User: My target is a DUF2190 family protein: MAMKTVKDSNLPIFVKQVEVPAGTKTGAFVVVGSIRGLAIQDARVGENGKSYVTVDTAAYIRIDGVAEAFAVGAPVYVKTDGSFTGTATGNTAVGYTDREKPAVAGKLFVQLTPGVTA

The starting nanobody is: EVQLVESGGGLVQPGGSLRLSCAASGRTSSTIGMGWYRQAPGKGRELVAGILIIGGRTGYADSVKGRFTISRDNAKNTLYLQMNSLRPEDTAVYYCAFSVRREDDGEYYIKQYWGQGTLVTVSS

The two are predicted to dock like this:
Amino acid sequence: MAMKTVKDSNLPIFVKQVEVPAGTKTGAFVVVGSIRGLAIQDARVGENGKSYVTVDTAAYIRIDGVAEAFAVGAPVYVKTDGSFTGTATGNTAVGYTDREKPAVAGKLFVQLTPGVTA
Amino acid sequence: EVQLVESGGGLVQPGGSLRLSCAASGRTSSTIGMGWYRQAPGKGRELVAGILIIGGRTGYADSVKGRFTISRDNAKNTLYLQMNSLRPEDTAVYYCAFSVRREDDGEYYIKQYWGQGTLVTVSS
Repeated sequence: MAMKTVKDSNLPIFVKQVEVPAGTKTGAFVVVGSIRGLAIQDARVGENGKSYVTVDTAAYIRIDGVAEAFAVGAPVYVKTDGSFTGTATGNTAVGYTDREKPAVAGKLFVQLTPGVTA
Repeated sequence: EVQLVESGGGLVQPGGSLRLSCAASGRTSSTIGMGWYRQAPGKGRELVAGILIIGGRTGYADSVKGRFTISRDNAKNTLYLQMNSLRPEDTAVYYCAFSVRREDDGEYYIKQYWGQGTLVTVSS
């Protein structure tokens, strides 16, 4: 069976506008309901007077200093302090890692997954 | 770099109140979230309260809900923990932590920074 590759296009399927506090900067990590990702621009004021950023919900990110071990394909969660863990309970799913990581402080790589999560 | 200094710990009677402060300095403009952890003797470090910068979502450990309040002052780059109705089991070293997005050699990453801790003792 031949699979056609969908070419990466100008479609903004992974980019969402999200209301944020004024002064929010590029690189902020956004968690608003099921929307999770990195701000790719500084906040701009919309016509309604509220501030918005564009969020990349499918970014590939690196997290340093993570001591927890991860298997390839393991889900990754963000805690309410903005740190990351492999523990689901009480935390918000953000994506998965595509790389094994041993149980020593080091780099965790995360593929953010857009959409509704548990 | 980011440097965090906690203050406000001390000895307090059960039922009393304390307010912890965490002064942050250095490159904090890309902070994602902040939290207070505690570590009692012989126990692991646990997150007791956290706040995400975007969305303002806060979270508390069940053991402190209704008694502790996390807050921040962006102008002073300071994180607070208001601790009310303190109990002997709240005795611990309290640490603040910031999760900060960094850029190094054109790569972006997220790193957690820690303070040195401040001791809270709740006893008669």

How does it sit on the target?

Model: All structures and outcomes here are computed, so experiments might show something different. Numbering runs sequentially along each chain, without an antibody scheme.

Binder M34, Y37, L47, S99 and Q112 gather around target D81, while CDR2 pairs with the backbone of target T80 and covers nearby valines. In CDR3, I110 makes backbone hydrogen bonds to target R62 and D64, and E107 forms a salt bridge with that arginine.

User: Binder A97, at the base of CDR3, grazes target D81. Is A97P favourable for binding?

Model: No, it is predicted to be unfavourable. No reliable pose emerges, but proline may distort the supporting strand.

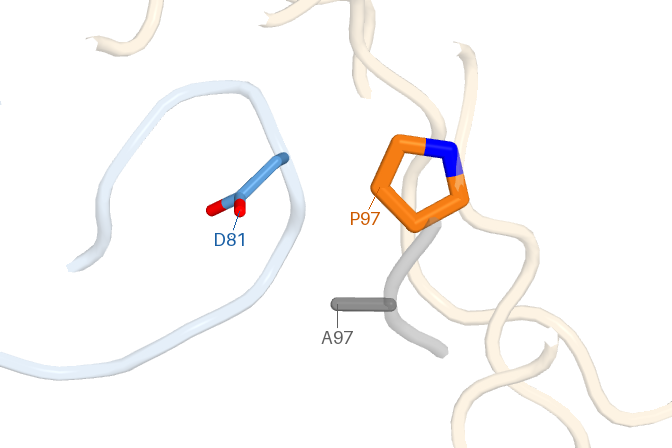
A97P beside target D81, with the old side chain gray, the new one orange and target residues blue. Here and below, any dashes link polar atoms that lie close in one sampled model; some don't hold up in repeat predictions, and the text doesn't count them.

User: G55 in CDR2 lightly touches target V31 and V32. Would you expect G55D to destabilise the complex?

Model: Yes, the complex is predicted to be less stable. Its geometry is uncertain, though a negative charge may suit those greasy valines poorly.

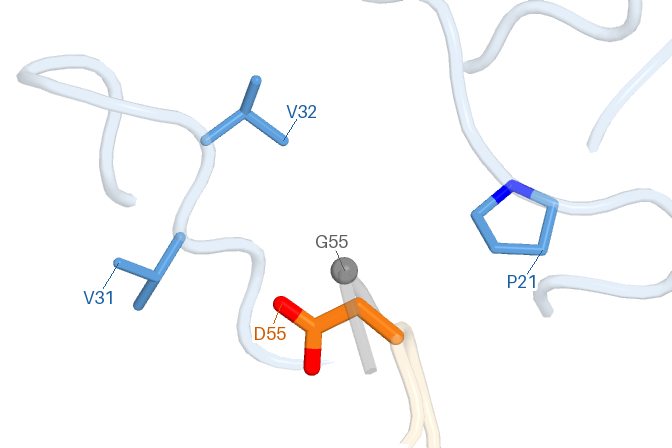
G55D with target P21, V31 and V32.

User: I54 in CDR2 rests against target V20, T24, A28 and V30. Does I54Y weaken or strengthen association?

Model: It weakens predicted association. The binder has no dependable placement, perhaps because the ring is too bulky for this patch.

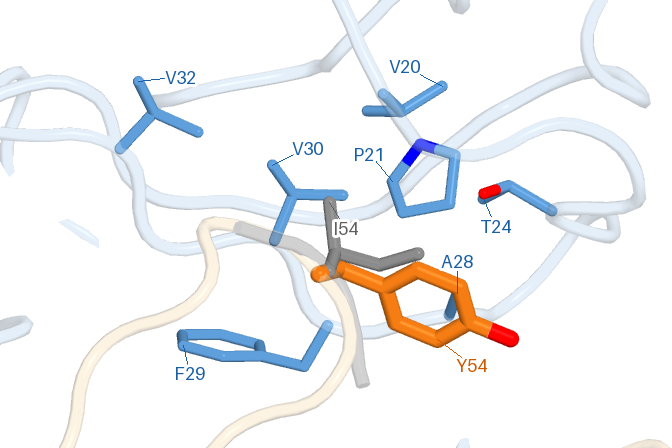
I54Y with target V20, T24, A28 and V30.

User: S29 in CDR1 makes no lasting target contact. Is S29Y a favourable swap?

Model: Yes, it is predicted to be favourable, and this variant becomes the running best. The tyrosine makes no lasting contact either, but binder I54 gains packing against target P21, and binder R101 hydrogen-bonds to the backbone of target T26. Any benefit seems indirect.

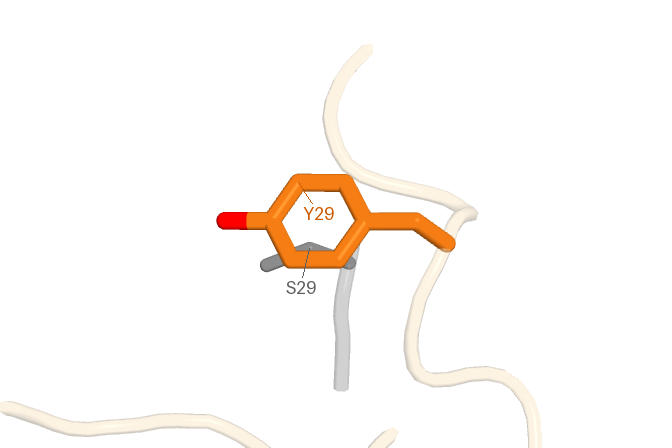
S29Y, with no target residue close enough to draw.

User: G35 in CDR1 just reaches target D81. Would G35A destabilise the complex?

Model: Yes, the computed loss is large. No convincing pose remains, suggesting that even a methyl group crowds this spot.

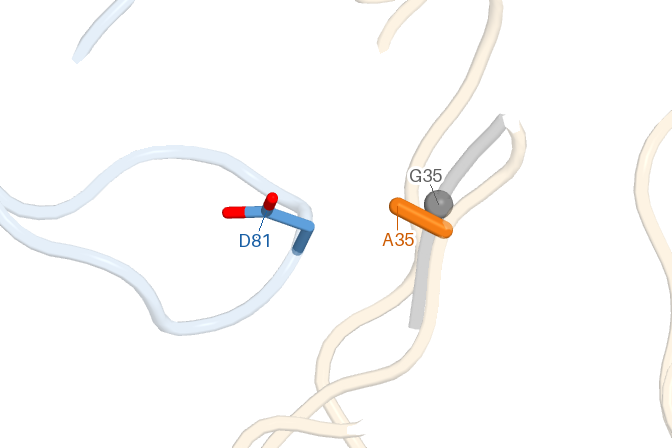
G35A with target D81.

User: G59 in CDR2 brushes target T80. Does G59D weaken or strengthen association?

Model: It is expected to weaken it. With no trustworthy pose, the cause is unclear, though partly burying a charge could be costly.

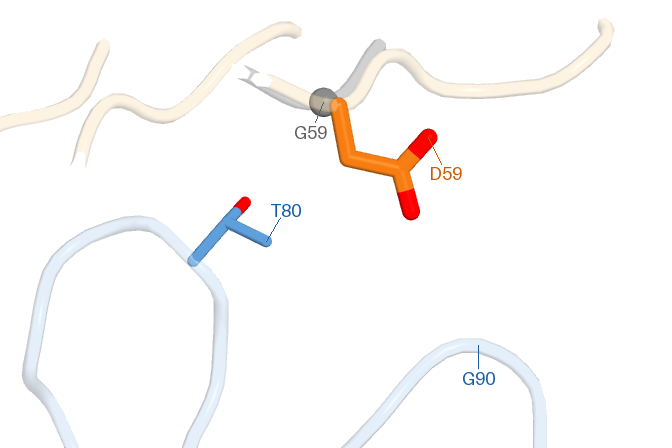
G59D with target T80 and G90.

User: Binder I54 now lies against target V20, P21 and V30, while binder G55 skims target V32. Is I54V+G55Q favourable?

Model: Yes, the predictions favour the pair, and both swaps join the running best. The valine keeps target V20 and V30, while the glutamine meets target V32 and hydrogen-bonds to the backbone of target E19. Binder R57 loses its hydrogen bond to target T92. A compact hydrophobe beside a neutral polar residue may fit better, but neither swap can be credited alone.

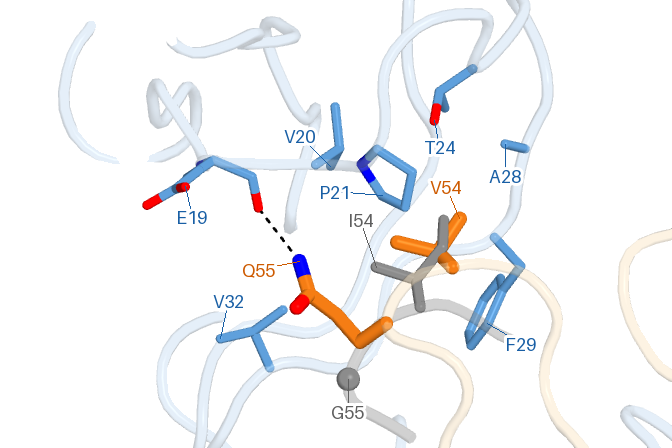
I54V+G55Q with target E19, V20, P21 and V32.

User: R101 in CDR3 contacts target G27 and bonds to the backbone of target T26. Would R101G destabilise the complex?

Model: No, it is predicted to stabilise it, so the swap is carried forward. Glycine hardly reaches target G27, but binder Y108 now hydrogen-bonds to that residue's backbone and packs against it and target L38. Removing the arginine may let the loop settle closer.

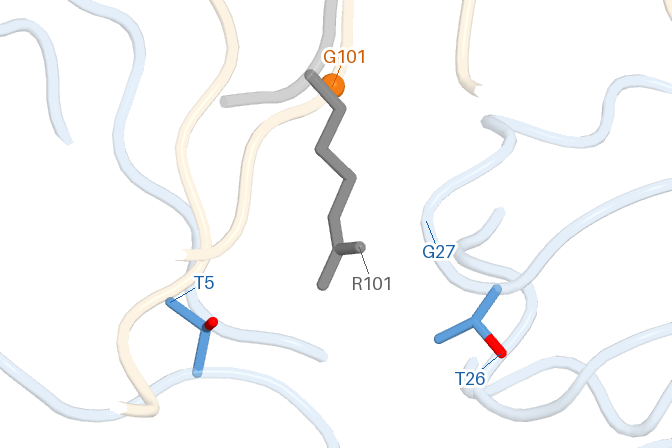
R101G with target T5, T26 and G27.

User: Y109 in CDR3 leans on target R62 and D64. Does Y109R weaken or strengthen association?

Model: It weakens modelled association. The arginine still meets target R62, but this brings two positive charges together, and they probably repel.

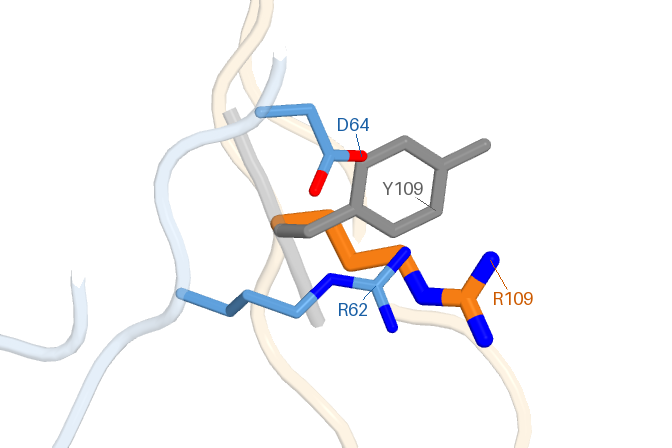
Y109R with target R62 and D64.

User: K111 in CDR3 has only glancing contact with target D64. Is K111Y favourable?

Model: No, it is predicted to be strongly unfavourable. The new ring packs against target D64 while binder Y109 loses that contact, and binder S99 gains hydrogen bonds to the target backbone. Losing a positive charge near aspartate may matter, but the contacts do not explain so large a drop.

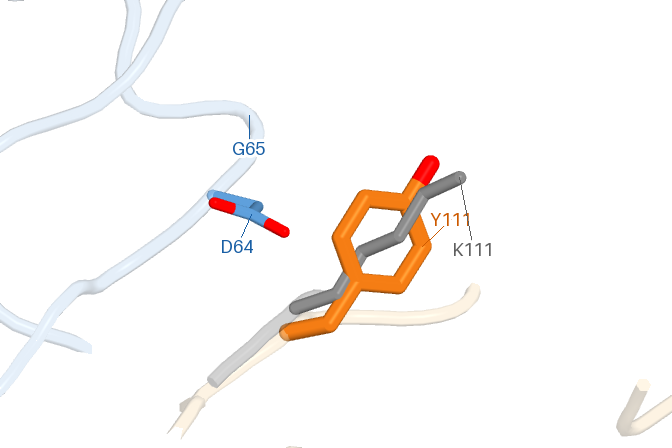
K111Y with target D64 and G65.

User: I32 in CDR1 sits against target F29. Would you expect I32R to destabilise the complex?

Model: Yes, predicted stability falls sharply. No clear pose emerges, plausibly because a long, charged side chain replaces a hydrophobic partner for the ring.

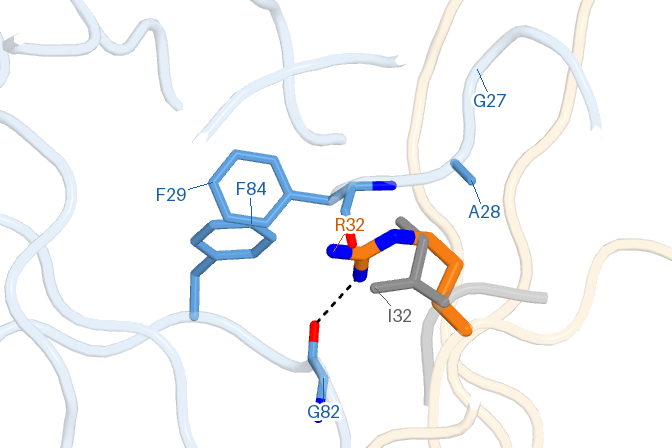
I32R with target F29, G82 and F84.

User: Besides its backbone bonds, binder I110 packs against target I63 and F84. Does I110L weaken or strengthen association?

Model: It weakens computed association. Leucine keeps those contacts and adds target F29, but binder S99 changes partners, and binder Y108 loses target L38 and its bond to target G27. The different branching may unsettle the loop.

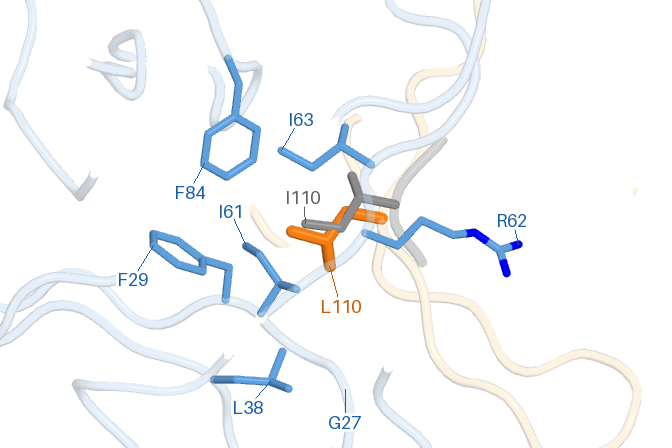
I110L with target F29, R62, I63 and F84.

User: Back at binder G35, which grazes target D81, is G35L favourable?

Model: No, predicted binding is far worse. As with alanine, there is no reliable pose, consistent with a lack of room for side chains.

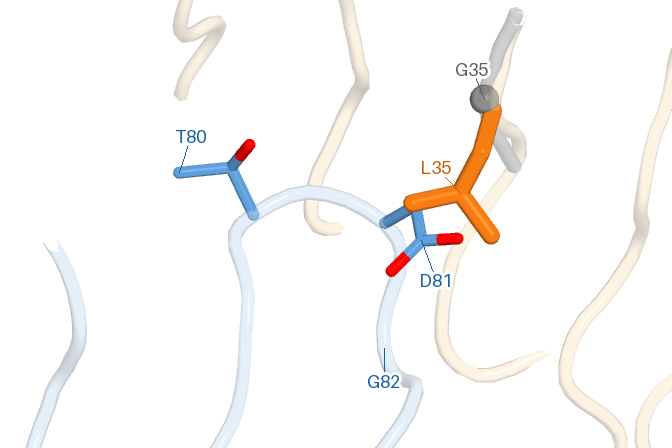
G35L laid onto the earlier design's pose, with target T80, D81 and G82.

User: S99 in CDR3 touches target G82 and hydrogen-bonds to its backbone. Would S99N destabilise the complex?

Model: Yes, a large loss is predicted. Asparagine bonds to target D81 and packs against target G82 and S83, but hydrogen bonds from binder Y37 to target K79 and binder Y108 to target G27 disappear. The larger group may disturb a closely fitted network.

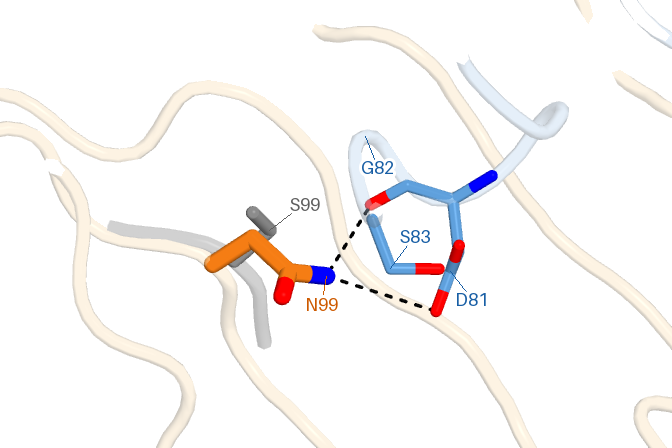
S99N with target D81, G82 and S83.

User: G50 in CDR2 skims target T80 and D81. Does G50E weaken or strengthen association?

Model: It greatly weakens predicted association. The pose is unresolved, but glutamate would probably crowd the site and repel the target aspartate.

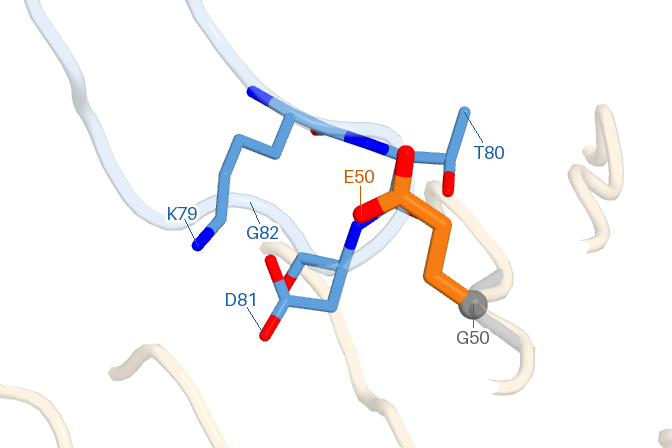
G50E laid onto the earlier design's pose, with target K79, T80, D81 and G82.

User: Which design is best overall?

Model: The variant carrying S29Y+I54V+G55Q+R101G: EVQLVESGGGLVQPGGSLRLSCAASGRTYSTIGMGWYRQAPGKGRELVAGILIVQGRTGYADSVKGRFTISRDNAKNTLYLQMNSLRPEDTAVYYCAFSVGREDDGEYYIKQYWGQGTLVTVSS

It is predicted to bind far better than the start, with a confidently modelled interface. Here binder Q55 bonds to the backbone of target V31 instead of E19, so its exact partner is uncertain.

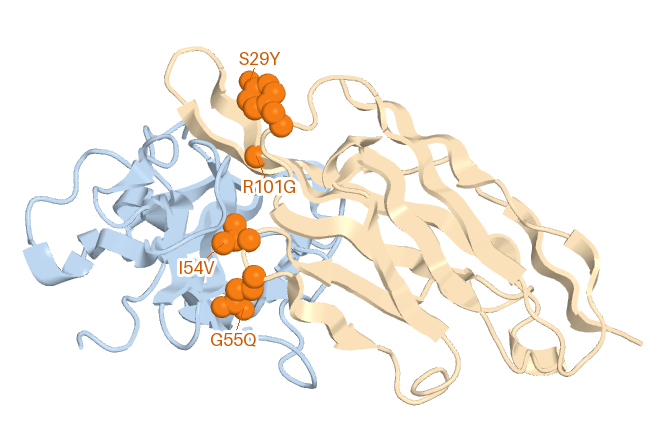
The whole final complex, with the target pale blue, the binder pale orange and side chains that differ from the start as orange spheres.

User: What does this target want from a binder?

Model: The predictions favour a close fit around target K79 to S83. On the binder, that means backbone pairing from M34 and I51, hydrogen bonds from Y37, Q112 and a small S99, and glycine at 35 and 50.

They also favour hydrophobic binder residues at 32, 52 and 54, with V54 and neutral Q55 supported only as a pair. In CDR3, I110 is preferred to leucine, E107 and Y109 meet target R62, and G101 appears to let Y108 engage. Binder Y29 seems to help indirectly.

Binder changes to avoid are proline at 97, acids at 50, 55 or 59, arginine at 32 or 109, and tyrosine at 54 or 111. A new contact may not pay if neighbouring residues lose theirs.